Biochemist: This site on an ABM domain-containing protein from the Terrabacteria group mixes aspartates and arginines with exposed aromatic and aliphatic side chains. How does a nanobody cover the greasy patches without burying an unpaired charge?

The target is: MYGTVARIRPKPGQEKAIVALQEEWSKTRKPKAKGAIAGYLYKLDKKPDEMVLVAVFQDKKTYMANADDPEQDRWYRRFRALLQADPVWEDGEVIAGG

The starting nanobody is: EVQLVESGGGLVQAGGSLRLSCAASGSISDFRLQRWYRQAPGKQRELVASIRILGTTEYVDSVKGRFTISRDNAENTLYLQMNSLKPEDTAVYYCWDIPLRGDYPEYWGQGTQVTVSS

In silico complex, binder last:
Amino acid sequence: MYGTVARIRPKPGQEKAIVALQEEWSKTRKPKAKGAIAGYLYKLDKKPDEMVLVAVFQDKKTYMANADDPEQDRWYRRFRALLQADPVWEDGEVIAGG
Amino acid sequence: EVQLVESGGGLVQAGGSLRLSCAASGSISDFRLQRWYRQAPGKQRELVASIRILGTTEYVDSVKGRFTISRDNAENTLYLQMNSLKPEDTAVYYCWDIPLRGDYPEYWGQGTQVTVSS
């Protein structure tokens, strides 16, 4: 399994919009994103202006294929418009889990 | 930040071939869209070819079957193989790179001249 742990900084007042975009991704994109396993959006207790996006795919190839898809690009542009800065992507292989 | 440097341009007779190279340096991302553009004298810059993260390519109709975009990710180099060149291919050729997953900054090379004589 392969994926990312990304830190994001939403624009003030845009938390509900980001949640709605993540829910839209889960309903409309995930069924078409081959190899997508899980996605989570965390609201951080001690950093209320930050969230963490976790995405898990079957392997690096399926993770990269999602990033290559023009429909993912269109979704991401809407997502990026709600952020103060670029996400900090920490991509990696899942080496243990439950 | 990304810097792009084209090379391989020159003067060639119609029907000939050239291979353009675009070396990328700086903060290179695996998540990027890459293209070749060209600009003929007195014309606007036009798309020639593009290549996506997993290698899907697109070409403008006038070059299909004659030009091939490719890359070497280990060398961070983008290529344009140009075969069966015609005088109408005469232009300055530019490489273009846009990192995905950010705010979509566009990076351009300085250009390399291709001149096709009849």

Structural biologist: The structures here are computed, so every effect on binding is a prediction and none is a measurement. Numbering is sequential along each chain, with no antibody scheme.

At the start, the binder's F31 in CDR1 lies against target Y63, M64 and A67 on a helix. CDR2 residues R52, I53 and L54 gather around target D68. In CDR3, R101 forms a salt bridge with target D91 and rests on W89, while Y104 meets target D73, Y76 and R77. This is our working design.

Biochemist: What does L54I/L100V/G102A/Y104I do?

Structural biologist: It is predicted to impair binding severely. The variant has no reliable placement, so only the old contacts can guide us. Binder L54 covered target M64, A65 and D68, L100 grazed A67 and D73, G102 made a backbone hydrogen bond to Y76, and Y104 hydrogen-bonded to D73. Isoleucine cannot make that side-chain bond, but any of the substitutions could be responsible.

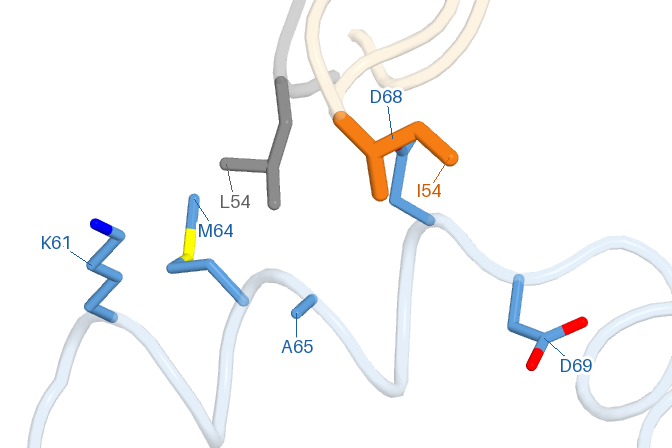
L54I overlaid on the earlier pose near target M64, A65 and D68, with the old side chain gray, the new one orange and target residues blue. Each close-up shows one of several predicted models, with close polar atoms joined by dashes; the text counts only contacts that most of the models share.

Biochemist: How about R52K/I53V/I98Y/D103S?

Structural biologist: The predicted effect is positive, and this becomes the working design. Binder I98 had no lasting contact, whereas Y98 touches and hydrogen-bonds to target D73, taking over from Y104. D103 sat close to target D86, acid beside acid; S103 keeps the backbone bond and adds a side-chain one, plausibly relieving repulsion. V53 trades target A67 for M64, and K52 still touches D68 but gives up the salt bridge, hydrogen bond and P70 contact. The credit belongs to the set.

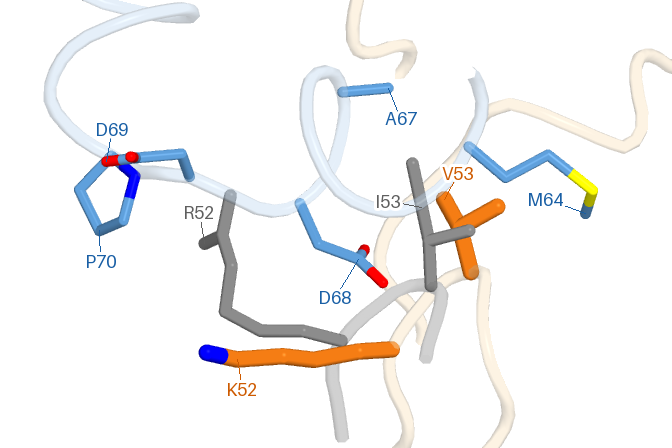
I53V and R52K beside target M64, A67, D68 and P70.

Biochemist: And L33K/R101Y/S103K/Y104E on that background?

Structural biologist: The predicted effect is strongly negative, with no dependable complex to inspect. Binder R101 hydrogen-bonded to target Y63 and paired with D91, and tyrosine cannot supply its charge. S103 loses the hydroxyl that met target D86, while L33 and Y104, both marginal contacts, become charged. These effects cannot be separated.

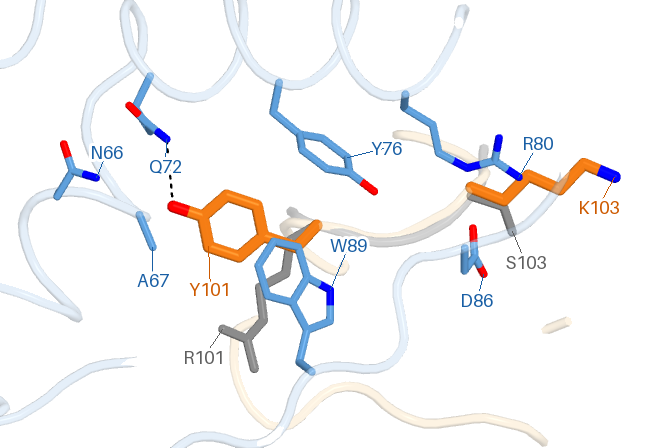
R101Y and S103K with target Y76, R80, D86 and W89.

Biochemist: What comes of Y98L/G102F?

Structural biologist: It is predicted to impair binding. Binder L98 loses the tyrosine's hold on target D73, and L100 slips off that residue too. F102 reaches target D86 and W89, but the glycine's backbone bond to Y76 disappears. Even with a new bond from S103 to target R80, the added surface apparently does not repay the losses.

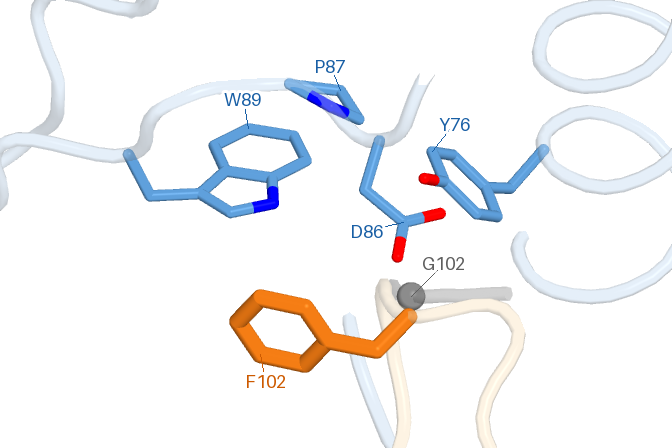
G102F among target Y76, D86, P87 and W89.

Biochemist: Suppose that pair comes with two arginines, as K52R/Y98L/G102F/S103R?

Structural biologist: Binding is predicted to be greatly impaired, and the model cannot settle on a pose. Binder position 52 regains the arginine that once paired with target D68, but R103 replaces the small serine beside D86. A long cation near target R80 might be unwelcome, though that is only an inference.

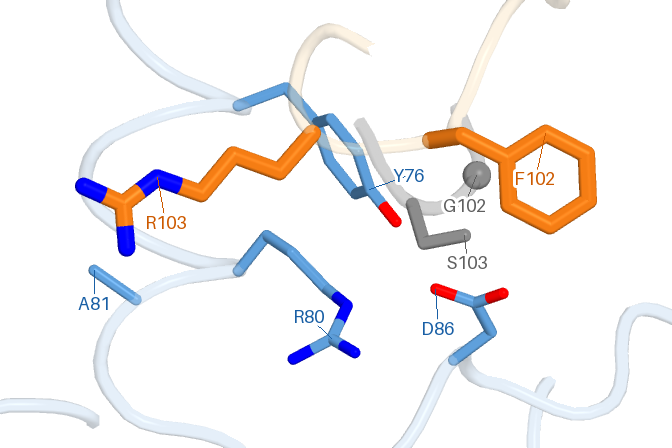
G102F and S103R near target Y76, R80 and D86.

Biochemist: What is the outcome for V53Y/Y104V?

Structural biologist: A large negative effect is predicted. Binder Y53 keeps target M64 and the backbone bond to D68, but no longer nestles against D68. V104 only brushes R77, as the tyrosine did. Elsewhere, F31 leaves target Y63 and R101 stops leaning on Y76. The bulky ring may shift the loops, but these modest changes hardly explain so large a drop.

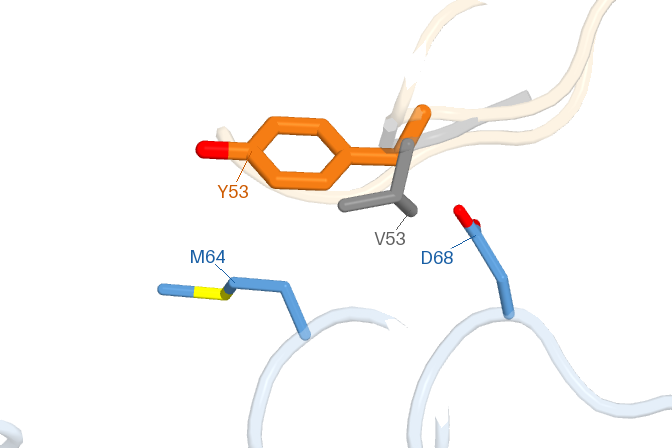
V53Y next to target M64 and D68.

Biochemist: Where does Y98Q/R101V leave us?

Structural biologist: It is predicted to impair binding sharply, and its placement is uncertain. Glutamine at binder position 98 could still donate a hydrogen bond to target D73, but lacks the ring's reach and surface. Valine at 101 has neither the length to lie along target W89 nor the charge to pair with D91.

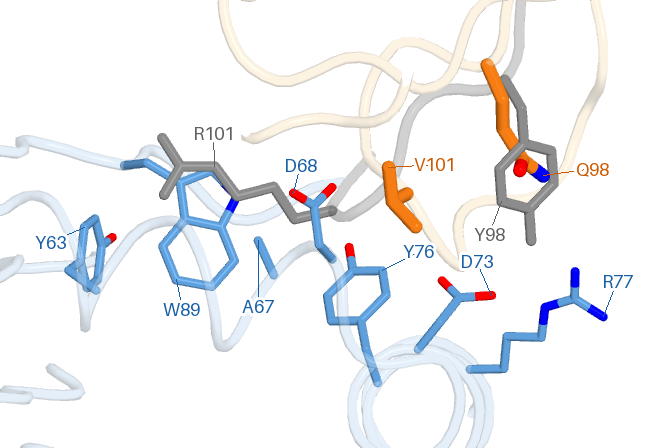
R101V and Y98Q superposed on the earlier pose, with target Y63, D73, Y76 and W89.

Biochemist: What about V53G/S103E?

Structural biologist: Here the predicted effect is negative. Binder G53 retains the backbone bond to target D68 but has no side chain to cover M64. E103 gains a salt bridge with target R80 and a backbone bond to R77, yet puts an acid back beside D86 in place of the serine's hydroxyl. Lost packing, repulsion or both may outweigh the new ion pair.

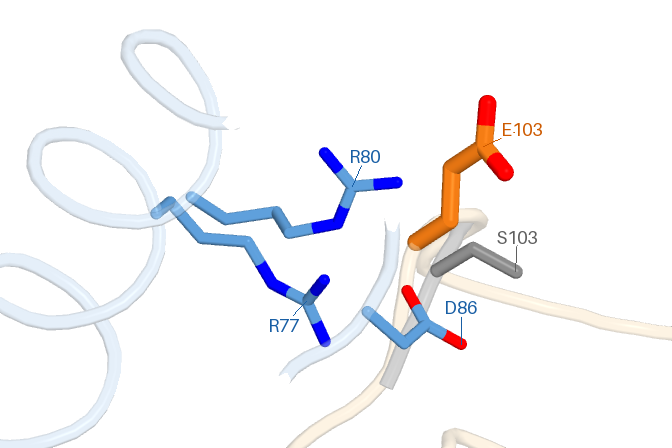
S103E with target R77, R80 and D86.

Biochemist: How does F31L/Y98G fare?

Structural biologist: It is predicted to impair binding heavily, and no trustworthy pose emerges. Binder F31 spread across target Y63, M64 and A67, and Y98 engaged D73. Leucine is hydrophobic but offers no flat face, and glycine offers no side chain, so both footholds may suffer.

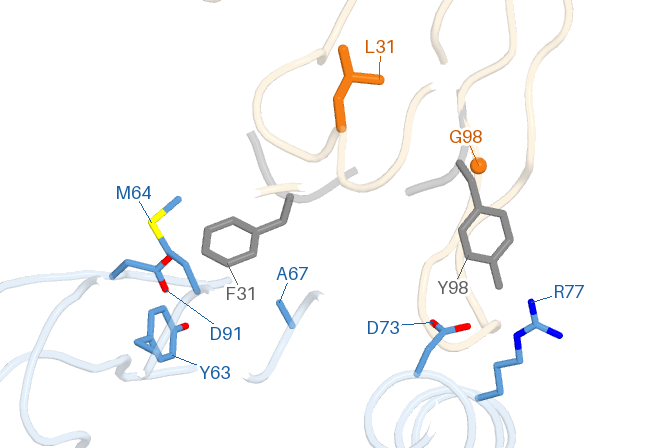
F31L and Y98G laid onto the earlier pose near target Y63, M64, A67 and D73.

Biochemist: And L33M/K52S/R101T/G102D?

Structural biologist: The predicted effect is very negative, without a credible arrangement of the chains. Binder L33 scarcely reached target D68, but K52 lay against it and R101 paired with D91. Removing both cations and adding an aspartate at 102, where glycine bonded to target Y76, probably suits this acid-rich surface poorly.

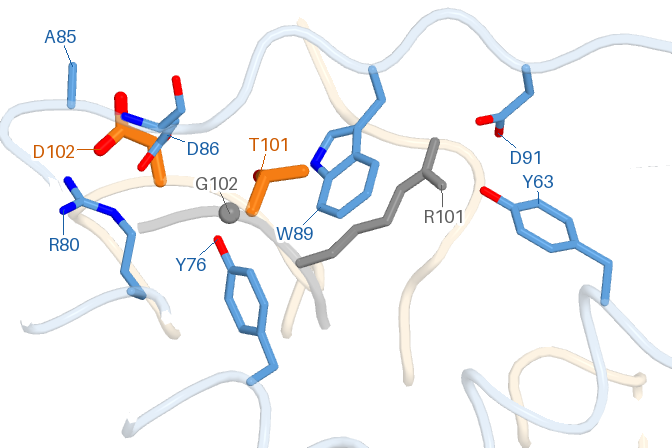
R101T and G102D overlaid on the earlier pose, with target Y76, D86, W89 and D91.

Biochemist: What happens with two amides, R101N/S103N?

Structural biologist: That is predicted to impair binding greatly, leaving the pose unresolved. Asparagine can form hydrogen bonds, as binder R101 did with target Y63 and S103 with D86. But it is short and neutral, so polarity alone may not replace the arginine's reach toward D91.

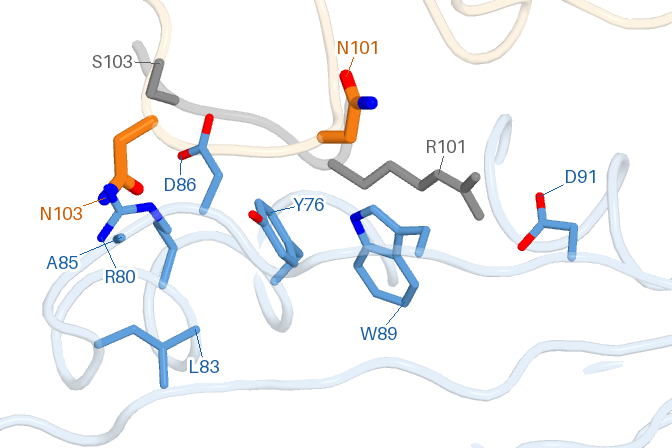
R101N and S103N placed on the earlier pose beside target R80, D86, W89 and D91.

Biochemist: What does K52R/R101Y give?

Structural biologist: A negative effect is predicted. Binder R52 recovers its salt bridge and hydrogen bond with target D68. Y101 keeps the backbone bonds and packing at Y76 and W89, touches A67 and hydrogen-bonds to Q72, but loses Y63 and the D91 salt bridge. I infer that those particular partners matter more than the added contacts, although the substitution at 52 could contribute.

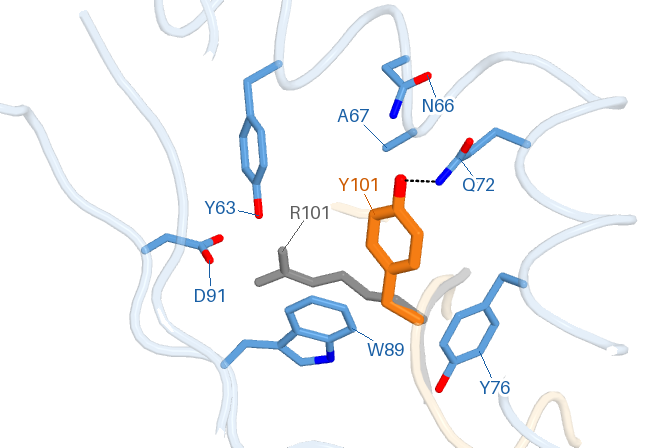
R101Y among target Y63, Q72, Y76, W89 and D91.

Biochemist: How about V53L/L54Y/Y98W/L100M?

Structural biologist: The predicted effect is steeply negative, and the docking is unreliable. Binder V53 and L54 fitted around target M64 and D68, Y98 met D73, and L100 lay on A67 and D73. Larger or longer side chains may crowd these helices, and tryptophan lacks the hydroxyl that suits D73.

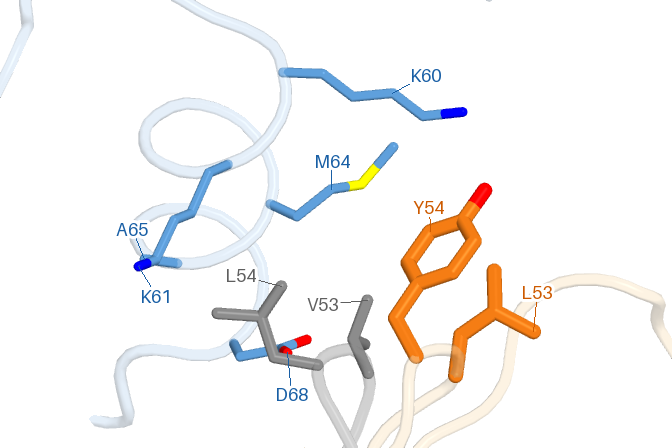
L54Y and V53L near target K61, M64, A65 and D68.

Biochemist: What is predicted for F31S/L54P/L100P/S103L?

Structural biologist: A severe impairment of binding, with no convincing pose. Serine removes the binder's ring from the target M64 patch, and L103 has no hydroxyl for D86. The prolines may distort both loops, and P54 lacks the backbone NH that leucine could offer target D68. No single cause stands out.

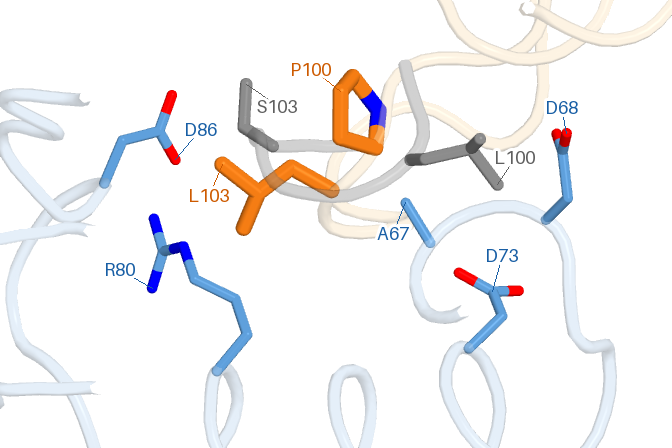
S103L and L100P superposed on the earlier pose, with target A67, D73, R80 and D86.

Biochemist: And F31Y/Y104G?

Structural biologist: This is predicted to improve binding, and it becomes the working design. Binder Y31 preserves the ring's contacts with target Y63, M64 and A67. Y104 had only skimmed target R77, whereas G104 makes a backbone hydrogen bond to it. Glycine may let CDR3 settle closer, but neither substitution appears alone.

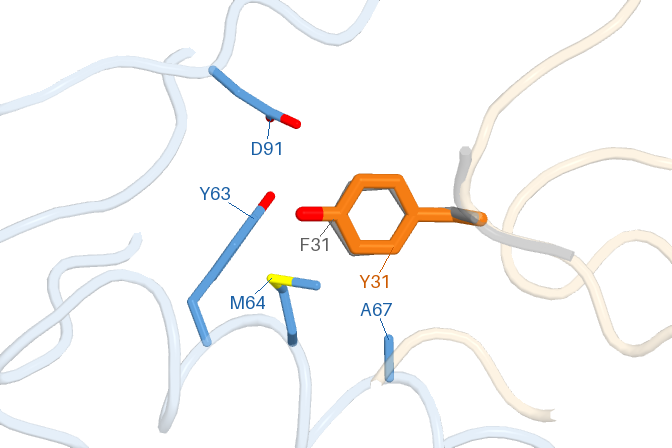
F31Y beside target Y63, M64, A67 and D91.

Biochemist: What does I28V/P105R do from there?

Structural biologist: Its predicted effect is positive, so both substitutions are carried forward. Neither position, in CDR1 or CDR3, holds a steady target contact before or after. Binder K52 gains a hydrogen bond to the backbone of target D68, and L100 gains contact with A67. Meanwhile, Y98 loses packing against R77, P99 its backbone bond to R77, and S103 its side-chain bond to D86. This mixed exchange does not explain the gain; loop shape or overall charge might.

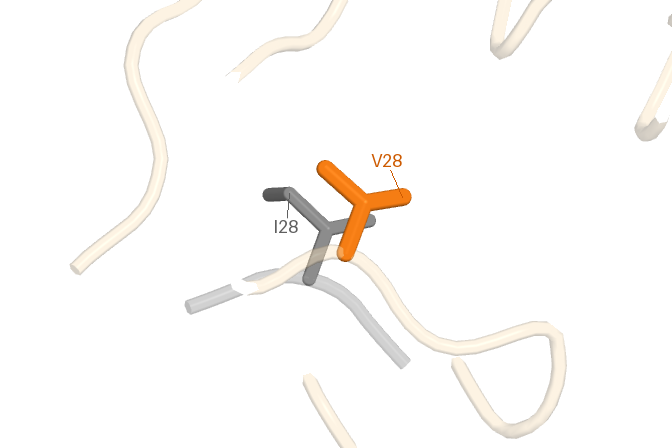
I28V, with no target residue close enough to be drawn.

Biochemist: How does Y31Q/L54Y/L100I/G104A compare?

Structural biologist: It is predicted to impair binding by a wide margin. Binder Q31 abandons target Y63, M64 and A67 and only grazes D91. Y54 keeps M64 but loses A65 and the bond to D68, and I100 keeps A67 but loses D73. A104, like G104 by this stage, hardly touches R77. Binder K52 and V53 also loosen. CDR3 gains contacts, including a salt bridge from E106 to target R77, but they apparently cannot offset the losses along the helix.

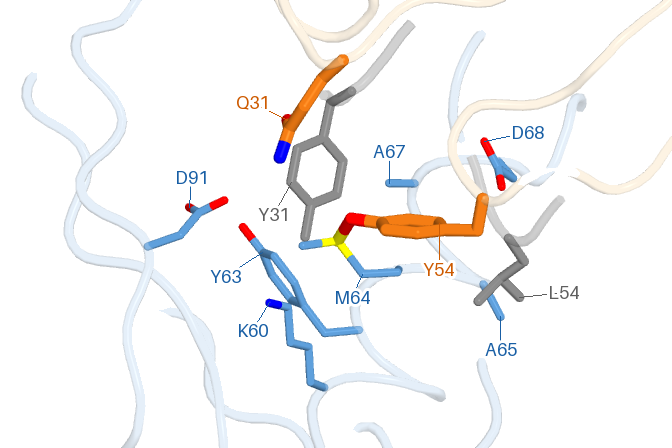
L54Y and Y31Q with target Y63, M64, A65, A67 and D68.

Biochemist: What about L54K/Y98W/R101Y/S103R?

Structural biologist: The predicted effect is strongly negative, and the complex is poorly defined. Binder L54 covered target M64 and A65, Y98 hydrogen-bonded to D73 and R77, R101 paired with D91, and S103 held D86 through its backbone. The variant puts charge on a hydrophobic patch and removes both the hydroxyl at 98 and the cation at 101, any of which could matter.

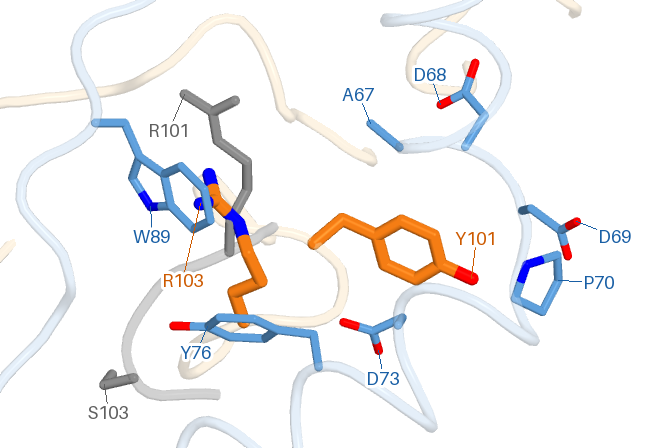
R101Y and S103R laid onto the earlier pose, with target D68, D73, Y76 and W89.

Biochemist: Which design comes out best, and what does this target want?

Structural biologist: The best carries I28V/F31Y/R52K/I53V/I98Y/D103S/Y104G/P105R. Its modelled interface is confident, and it is predicted to improve binding greatly over the start.

Its sequence is: EVQLVESGGGLVQAGGSLRLSCAASGSVSDYRLQRWYRQAPGKQRELVASIKVLGTTEYVDSVKGRFTISRDNAENTLYLQMNSLKPEDTAVYYCWDYPLRGSGREYWGQGTQVTVSS

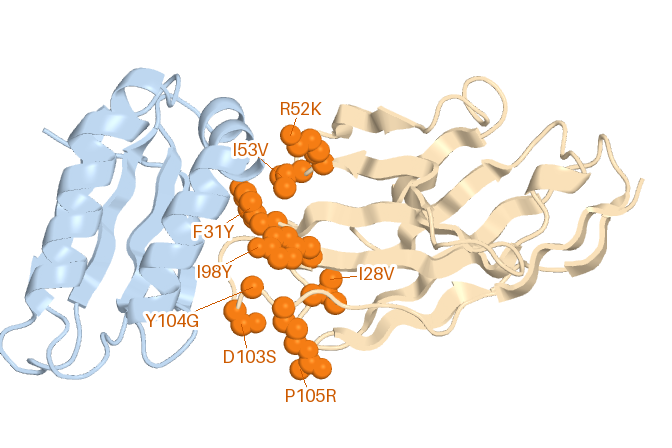
The whole final complex, with the target pale blue, the binder pale orange and side chains that differ from the start as orange spheres.

Structural biologist: Because the substitutions come in groups, the preference at each position is an inference. The predictions favor an aromatic ring at binder position 31 over target Y63, M64 and A67. In CDR2, they favor lysine at 52 beside target D68, with valine at 53 and leucine at 54 covering M64 while their backbones bond to D68. In CDR3, they favor tyrosine at 98 for target D73 and R77, leucine at 100 against A67 and D73, and arginine at 101 linking Y63, W89 and D91. Small residues follow, with glycine at 102 bonding to target Y76, serine at 103 beside D86, and glycine at 104.

The predictions disfavor replacing binder R101 or Y98, losing the ring at 31, adding bulk at 53, 54 or 102, and placing an acid or a long side chain at 103. A new salt bridge elsewhere is not expected to make up for disturbing these positions.